User: The target is the biofilm formation regulator BssR from Kosakonia.

Target sequence: MTADELARRLVMKLMTARTDLAAYIQMRKAKGYMSVNENDRLREMFFALALEIRDKSERLQEIQDRDTRSAMYSAEEALSSAAVSLMSGRRDCANFISVNVDKLELSLNILDYSIQYLNEHSPLAEA

Starting minibinder: QEELVKKFREFARGEGYSEKEVDSIEETFKRELKKAKNSKDKKKKNSFINYILKKVRDFENRRQ

A model of the two together, with the target as the first chain:
Amino acid sequence: MTADELARRLVMKLMTARTDLAAYIQMRKAKGYMSVNENDRLREMFFALALEIRDKSERLQEIQDRDTRSAMYSAEEALSSAAVSLMSGRRDCANFISVNVDKLELSLNILDYSIQYLNEHSPLAEA
Amino acid sequence: QEELVKKFREFARGEGYSEKEVDSIEETFKRELKKAKNSKDKKKKNSFINYILKKVRDFENRRQ
Repeated sequence: MTADELARRLVMKLMTARTDLAAYIQMRKAKGYMSVNENDRLREMFFALALEIRDKSERLQEIQDRDTRSAMYSAEEALSSAAVSLMSGRRDCANFISVNVDKLELSLNILDYSIQYLNEHSPLAEA
Repeated sequence: QEELVKKFREFARGEGYSEKEVDSIEETFKRELKKAKNSKDKKKKNSFINYILKKVRDFENRRQ
């Protein structure tokens, strides 16, 4: 698998993660809290994807376009920051957690910006 | 083990979290470490712990 093919696969996973983060933020705003199970699921997904990007960093360095590499690394950092933000909420006794939406929205904005570049401006998009 | 938790706590402070938020982050991290200790999937757990160690090490290198 080429570095470009690897990156395109990762972009698809980033889009899924972005969709889930946006949905979580909307539900958190609507309800004021979220289930611990959904919080755990997202946190684990975000860390797993961030780890995959970091583990693949030598392959991603083979990509010639500097801005494409930068967008991938910004997305990795946004995912890990979101995952840490999901850890920052106060747990109610067993089932509910309240998380600071402002930090999650910052992470979402960075992730959106990175994905927009990868989908619209990166040489990866010319497939 | 307590040293990793302490280092992750300092990482969270460096990322701009309040003391209450850092307390919650520490609590959640300790729960994840406990789950990792009790899980049969050691490879998946070691990957999570290794990722956290990399984040902490990167943070410490910036502070030097």

Model: Every structure and outcome here comes from computational prediction, not from an experiment.

User: The first step is Ile25→Thr in the binder's second helix. The isoleucine rests against target Met87 and Ser88, with a backbone hydrogen bond to Met87. What does this mutation do to affinity?

Model: It sharply reduces predicted affinity, so the starting design remains the parent. Thr25 still touches target Met87 but loses Ser88 and the hydrogen bond. A smaller, more polar side chain probably seats this helix less well.

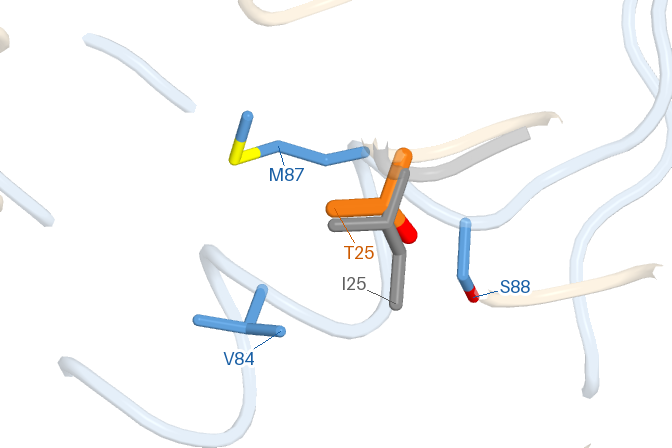
Ile25→Thr, with the old side chain in gray, the new one in orange, and target Val84, Met87 and Ser88 in blue. Each close-up shows one of several predicted models, with close polar atoms joined by dashes; the text counts only contacts that most of the models share.

User: One turn along, binder Thr28 touches target Met87 and hydrogen-bonds to its backbone. Could Thr28→Leu cost the binder some grip?

Model: Yes, the predicted grip loosens greatly, and the mutation is dropped. The variant has no reliable placement on the target, so its contacts are unknown. Leucine lacks the hydroxyl and branches farther from the backbone, and either difference might matter.

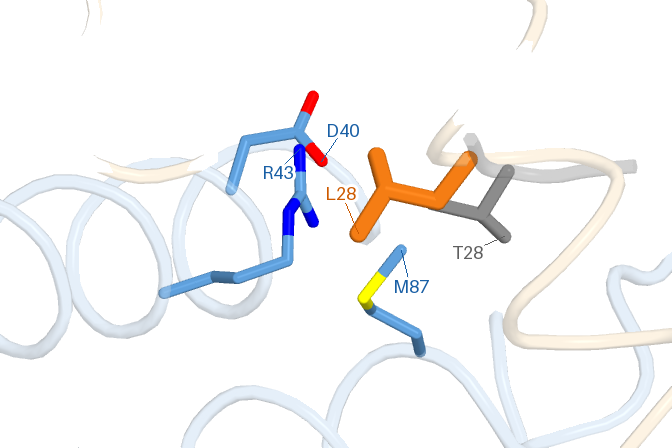
Thr28→Leu, with the variant laid onto the parent's pose, near target Asp40, Arg43 and Met87.

User: Phe8, in the binder's first helix, also leans on target Met87. Does Phe8→Tyr push affinity up or down?

Model: Down, in the prediction, so Phe8 stays. Tyr8 still meets target Met87, but binder Phe29 no longer does, and new contacts from binder Ser24 and Lys54 do not compensate. The added hydroxyl may suit this nonpolar patch poorly.

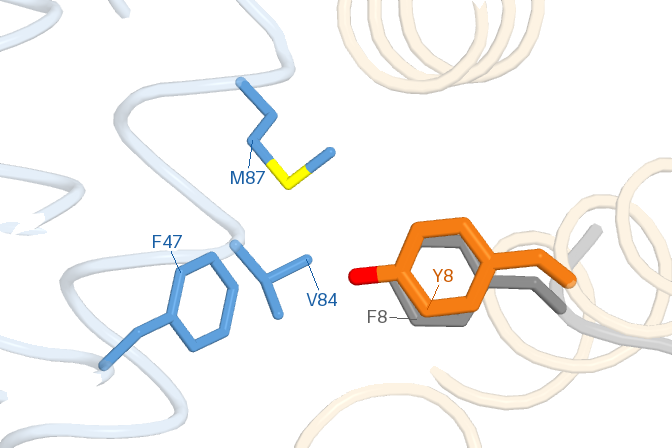
Phe8→Tyr beside target Phe47, Val84 and Met87.

User: Back to binder Thr28 and its hold on target Met87. Should I expect Thr28→Ile to boost binding?

Model: No, expect about the same binding, and the parent stands. Ile28 touches target Met87 without the hydrogen bond, while binder Ser24 gains bonds to the backbone of target Met87 and Gly89. Isoleucine, like threonine and unlike leucine, branches at its first side-chain carbon, so shape may matter more here than the hydroxyl.

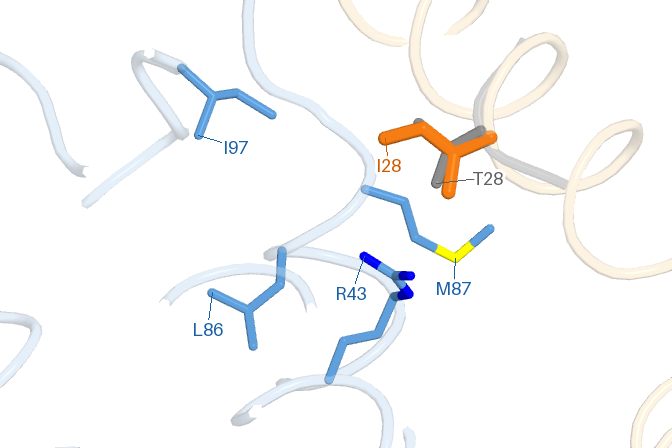
Thr28→Ile among target Arg43, Leu86, Met87 and Ile97.

User: If the parent acquires Phe8→Ser, replacing the ring that lies against target Met87, which way does binding move?

Model: Downward, the prediction says, and the mutation is discarded. Ser8 makes no lasting target contact, and binder Phe29 and Arg31 lose their packing too. Together with the tyrosine result, this suggests that position 8 prefers a large, fully nonpolar side chain.

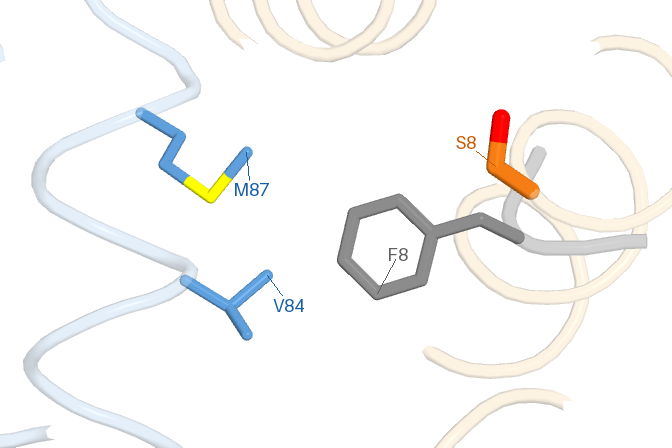
Phe8→Ser with target Val84 and Met87.

User: Phe48, in the binder's third helix, sits against target Phe47. With Phe48→Glu, does the binder become less sticky?

Model: No, it is predicted to become far stickier, and this variant is the new parent. Glu48 keeps the contact with target Phe47 and adds packing and a salt bridge with Arg43. Its methylene groups can lie along a ring while its tip pairs with arginine. That probably outweighs the nearby negative charge of target Glu44 and the hydrogen bonds lost by binder Glu21 and Lys55.

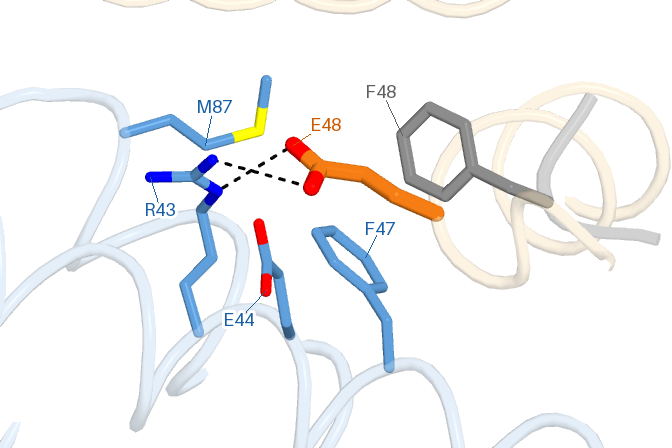
Phe48→Glu beside target Arg43, Glu44, Phe47 and Met87.

User: Next come Tyr17→Ser, Ile25→Val and Arg31→Glu together. Tyr17, in a binder loop, touches target Val84, Ser85, Ser88 and Lys103 and hydrogen-bonds to Ser85. Binder Ile25 holds target Met87 and Ser88, and binder Arg31 lies near target Arg91. What happens to affinity?

Model: Predicted affinity falls steeply, and none of them is kept. No dependable bound arrangement emerges. Trimming two packing side chains plausibly costs more than relieving a charge repulsion could repay, but the effects cannot be separated.

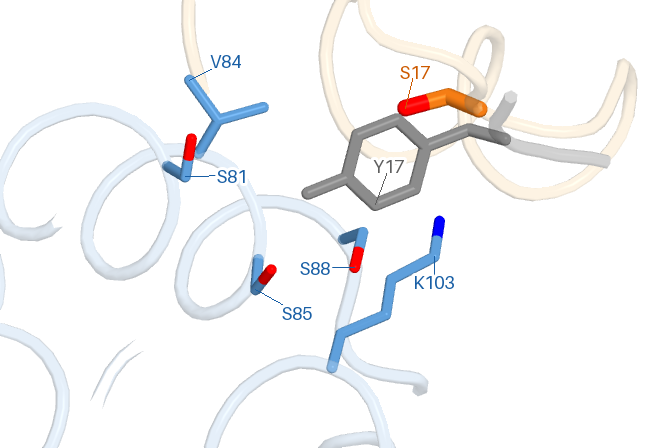
Tyr17→Ser with target Ser81, Val84, Ser85, Ser88 and Lys103.

User: In the third helix, binder Ser47 touches target Ala48. Binder Tyr51 spans target Phe47, Ala50, Leu51 and Arg54 and hydrogen-bonds to Glu76 and Ser80. Binder Lys54 meets target Leu51 and Arg54 and pairs with Asp55. Could Ser47→Pro, Tyr51→Met and Lys54→Tyr together loosen the grip?

Model: No, the modelled grip tightens, and all three pass into the new parent. Pro47 touches target Phe47, Ala48 and Leu51; Met51 covers target Phe47, Ala50 and Leu51; and Tyr54 lies on target Leu51 and Arg54. Binder Phe8 and Phe11 also reach target Val84. Broader nonpolar packing seems to outweigh the lost polar bonds, though no single mutation can take the credit.

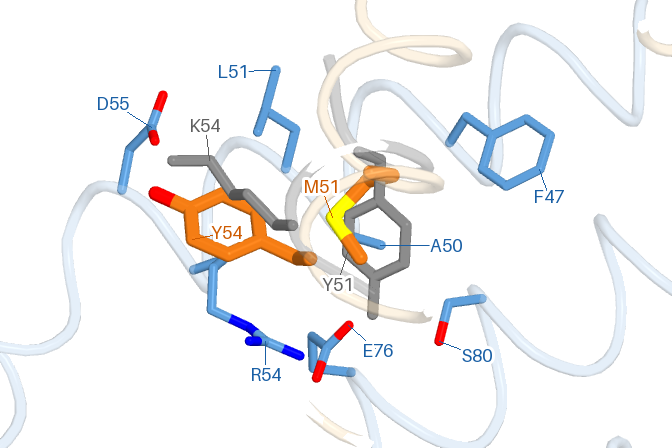
Tyr51→Met and Lys54→Tyr with target residues including Phe47, Ala50, Leu51 and Arg54.

User: Binder Arg31 is near target Arg91, binder Glu48 meets target Arg43 and Phe47, and binder Lys55 bonds to target Glu77 and Ser80. Do Arg31→Trp, Glu48→Lys and Lys55→Arg push affinity up or down?

Model: Far down, by prediction, so the parent is unchanged. Trp31 only grazes target Asp40 and Arg43. Lys48 pairs with target Glu44, abandoning Arg43 and Phe47. Arg55 keeps target Ser80 but loses the Glu77 salt bridge and sits near the positive Arg54. Breaking two established charge pairs is a likely cause.

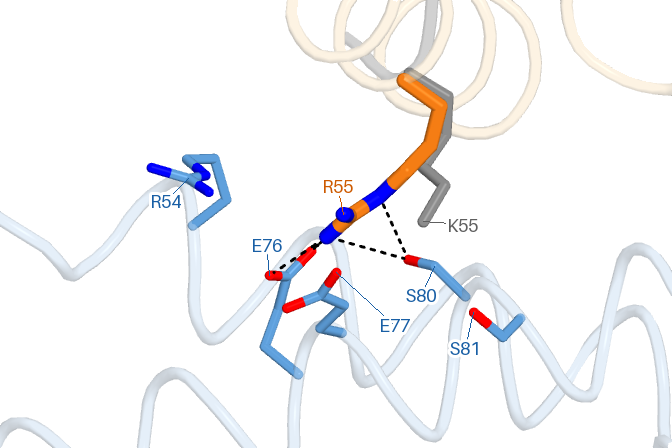
Lys55→Arg among target Arg54, Glu76, Glu77, Ser80 and Ser81.

User: Binder Glu21 touches target Ser88, binder Ile25 holds target Met87 and Ser88, and binder Glu32 forms a salt bridge with target Arg43. Should I expect a boost from Glu21→Asp, Ile25→Val and Glu32→Gly?

Model: No, expect a large decline, and the set is dropped. Asp21 and Val25 keep their packing partners, but the backbone hydrogen bond to target Met87 disappears, and Gly32 has no stable contact. The lost bonds and glycine's tendency to destabilize helices could all contribute.

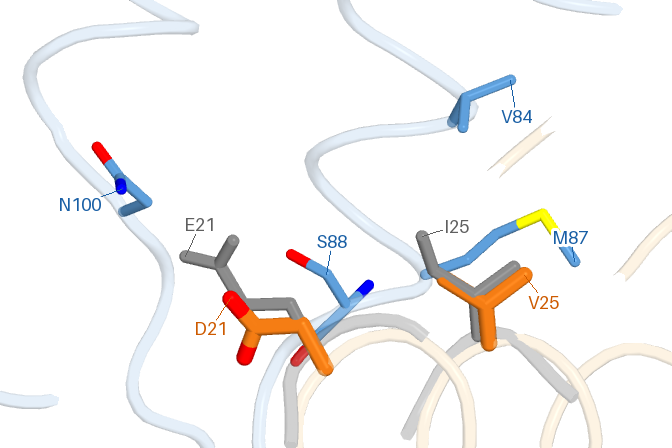
Ile25→Val and Glu21→Asp near target Val84, Met87, Ser88 and Asn100.

User: Binder Asn50 rests on target Leu51. Supposing the parent takes on Asn50→Gln, where does binding go?

Model: Probably nowhere: the prediction stays flat, and Asn50 is retained. Gln50 touches the same leucine, so one extra methylene appears to matter little.

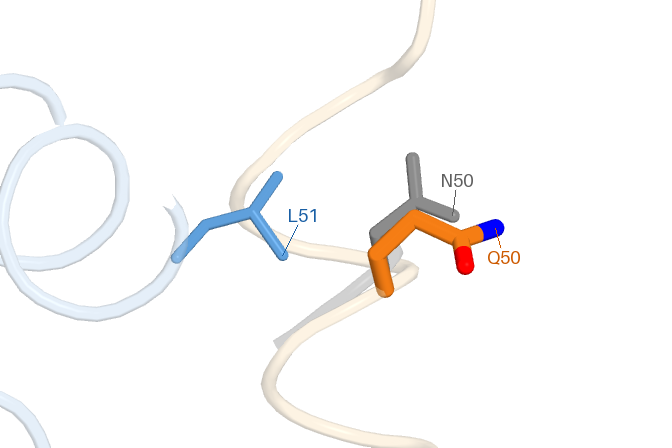
Asn50→Gln beside target Leu51.

User: Binder Ile49 has no regular target partner, binder Met51 covers target Phe47, Ala50 and Leu51, and binder Tyr54 lies on target Leu51 and Arg54. With Ile49→Leu, Met51→Tyr and Tyr54→Leu, is the binder less sticky?

Model: No, it is computed to be about equally sticky, and the parent stays. Leu49 remains off the interface and Leu54 only brushes its partners, while Tyr51 adds target Ser80 and a hydrogen bond to Glu76. Binder Phe8 and Phe11 lose target Val84. The gains and losses may cancel.

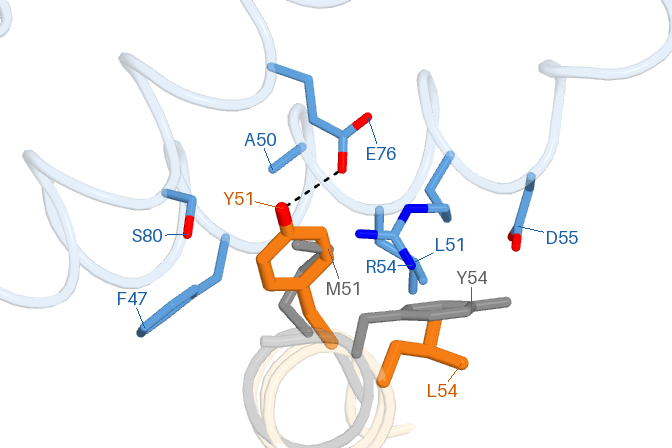
Met51→Tyr and Tyr54→Leu with target residues including Phe47, Leu51, Arg54 and Glu76.

User: Binder Glu21 touches target Ser88, binder Glu48 engages target Arg43 and Phe47, and binder Asn50 meets target Leu51. What do Glu21→Arg, Glu48→Arg and Asn50→Ser do to affinity?

Model: They greatly reduce predicted affinity and are not carried forward. The complex is too uncertain to assign contacts. Arg48 would put a positive charge beside target Arg43, and the decline echoes the set containing Lys48, although neither step isolates that position.

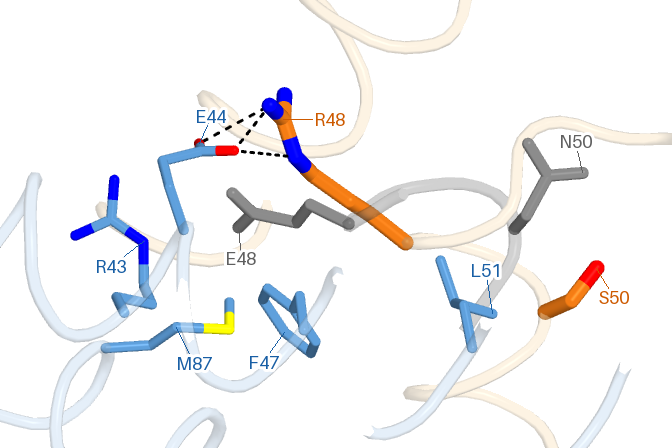
Glu48→Arg and Asn50→Ser with target Arg43, Glu44, Phe47, Leu51 and Met87.

User: Binder Thr28 still touches target Met87 and bonds to its backbone. Could Thr28→Tyr cost some grip?

Model: Yes, the modelled grip is much looser, so threonine stays. Tyr28 lands on target Ser80 and Val84 instead, and binder Lys45 loses target Leu51 and Asp55, suggesting that the binder shifts to accommodate the ring. With isoleucine tolerated and leucine not, this site seems to need a compact side chain branched next to the backbone.

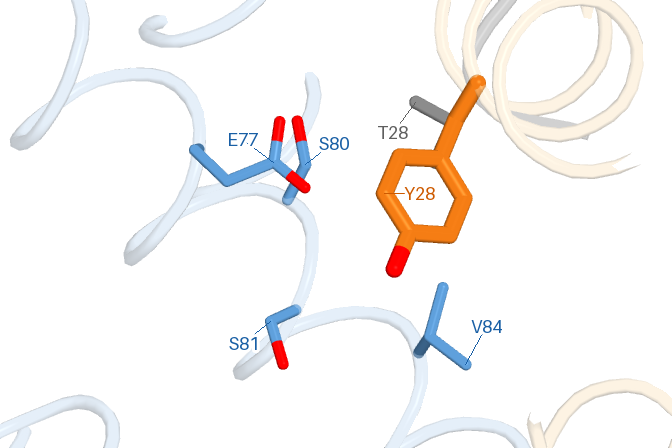
Thr28→Tyr, with the old binder laid onto the new pose, near target Glu77, Ser80, Ser81 and Val84.

User: Binder Tyr17 hydrogen-bonds to target Ser85 and packs around it, while binder Met51 and Tyr54 flank target Leu51. Do Tyr17→Phe, Met51→Tyr and Tyr54→Lys send affinity up or down?

Model: Neither direction, the prediction suggests, and the parent holds. Phe17 keeps target Val84, Ser85, Ser88 and Lys103 without the hydrogen bonds, so the ring may be what counts. Tyr51 again bonds to target Glu76, and Lys54 touches target Leu51 and Arg54. Both are starting residues, which hints that Pro47 matters in the earlier gain, though Phe17 clouds the comparison.

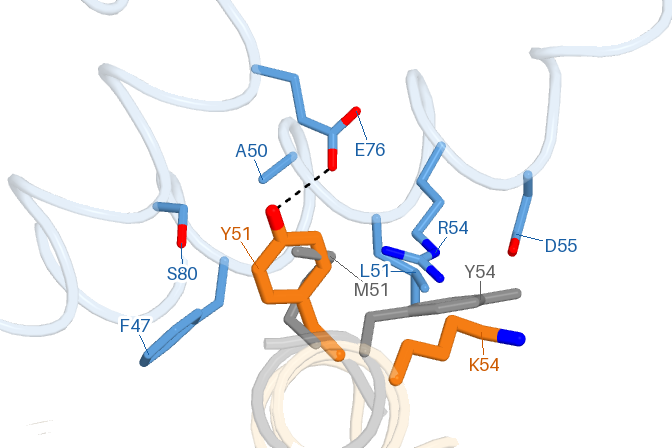
Met51→Tyr and Tyr54→Lys with target residues including Phe47, Leu51, Arg54 and Glu76.

User: Binder Ile52 touches both Phe47 and Met87 on the target. Should I expect Ile52→Leu to boost binding?

Model: No, expect little change, and Ile52 stays. Leu52 reaches the same two residues, so a similar nonpolar volume apparently serves. Binder Thr28 loses its hydrogen bond here, another sign that this bond may be dispensable.

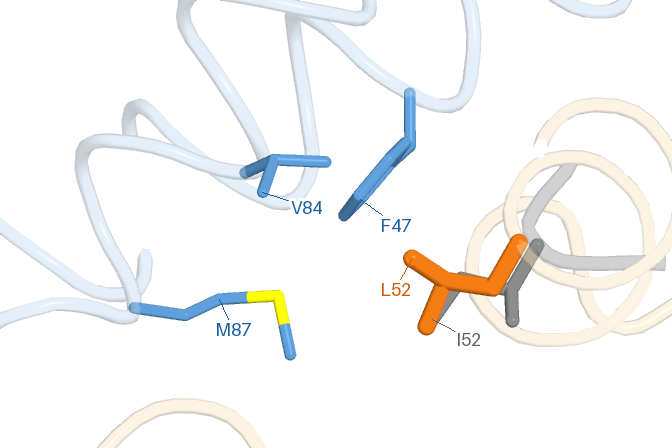
Ile52→Leu beside target Phe47, Val84 and Met87.

User: Lys20, in the binder's second helix, makes no persistent target contact. If the parent acquires Lys20→Glu, which way does binding move?

Model: Predicted binding stays level, and the mutation is not adopted. Glu20 does form a salt bridge with target Arg90. The contacts do not explain the lack of benefit, though charge pairs exposed to water often contribute little.

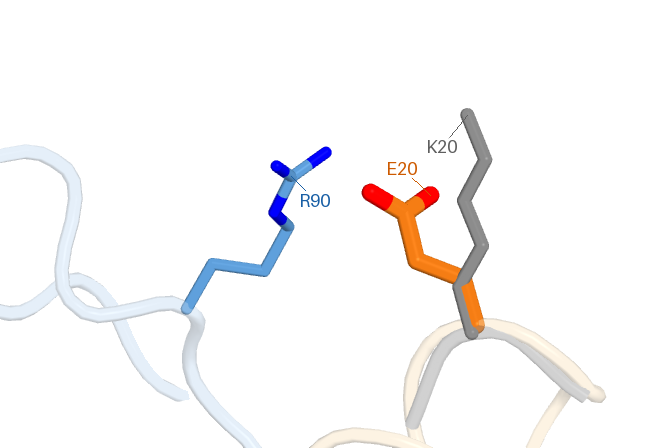
Lys20→Glu with target Arg90.

User: Binder Tyr54 lies on target Leu51 and Arg54. With Tyr54→Leu alone, does the binder become less sticky?

Model: No, it is predicted to be about as sticky, and the parent is kept. Leu54 touches only target Arg54, which binder Met51 now reaches too. An aromatic ring seems unnecessary here.

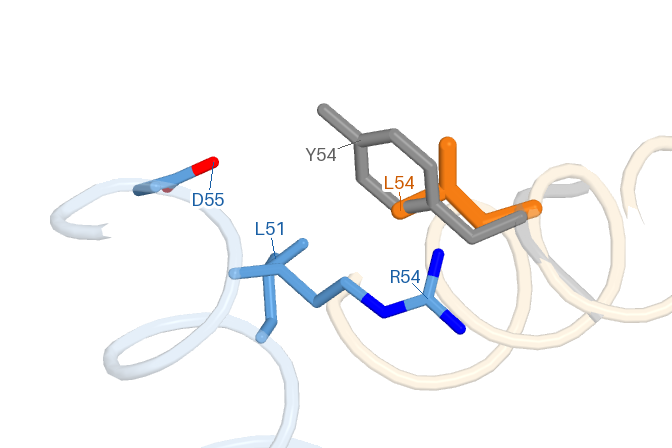
Tyr54→Leu near target Leu51, Arg54 and Asp55.

User: Phe59, in the binder's third helix, has no consistent contact with the target. What does Phe59→His do to affinity?

Model: It leaves predicted affinity essentially alone, so Phe59 remains. His59 also stays clear of the target, which probably explains the indifference.

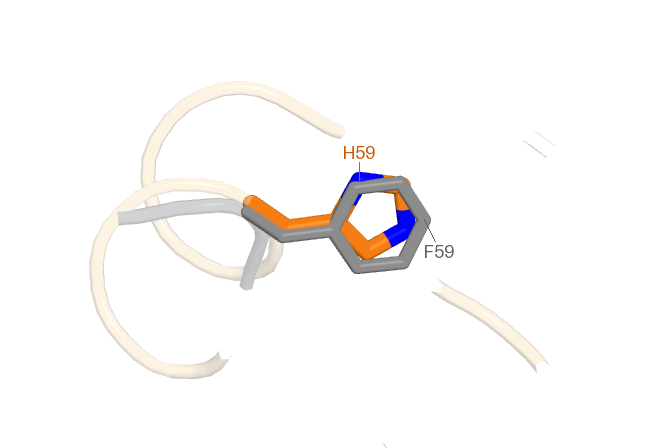
Phe59→His, with no target residue close enough to be drawn.

User: Which design is best overall, and what does this target want from a binder?

Model: The best carries Phe48→Glu along with Ser47→Pro, Tyr51→Met and Lys54→Tyr. It is predicted to bind far better than the start, with a confidently modelled interface.

Final sequence: QEELVKKFREFARGEGYSEKEVDSIEETFKRELKKAKNSKDKKKKNPEINMILYKVRDFENRRQ

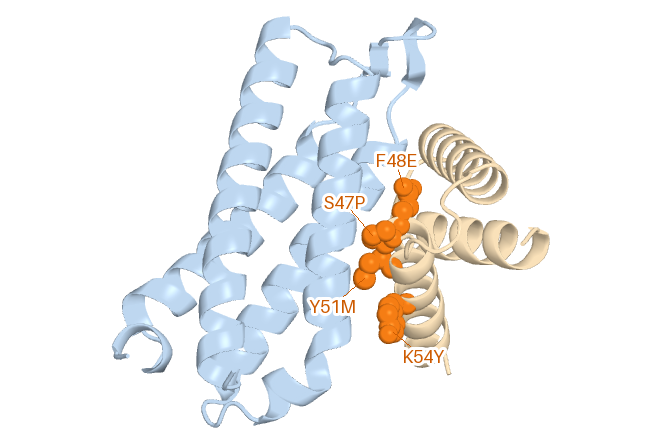
The whole final complex, with the target in pale blue, the binder in pale orange, and side chains that differ from the start as orange spheres.

The predictions favor covering two largely nonpolar patches. Around target Val84, Met87 and Ser88, fit is strict: they favor phenylalanine at binder position 8, an aromatic ring at 17, isoleucine at 25, and threonine or isoleucine at 28. Around target Phe47 and Leu51, where binder Pro47 sits, there is more freedom. Comparable designs carry methionine or tyrosine at 51, isoleucine or leucine at 52, and tyrosine, leucine or lysine at 54.

Among charges, the clearest predicted gain is glutamate at binder position 48, facing target Arg43. The best design also pairs binder Glu32 with that arginine and binder Lys55 with target Glu77, though neither pairing is tested alone. An extra salt bridge from position 20 brings no evident benefit.

The predictions argue against serine or tyrosine at 8, threonine at 25, and leucine or tyrosine at 28. Less certainly, because the evidence comes from combined mutations, they also disfavor a positive charge at 48 and shrinking the side chains at 17, 25 or 32.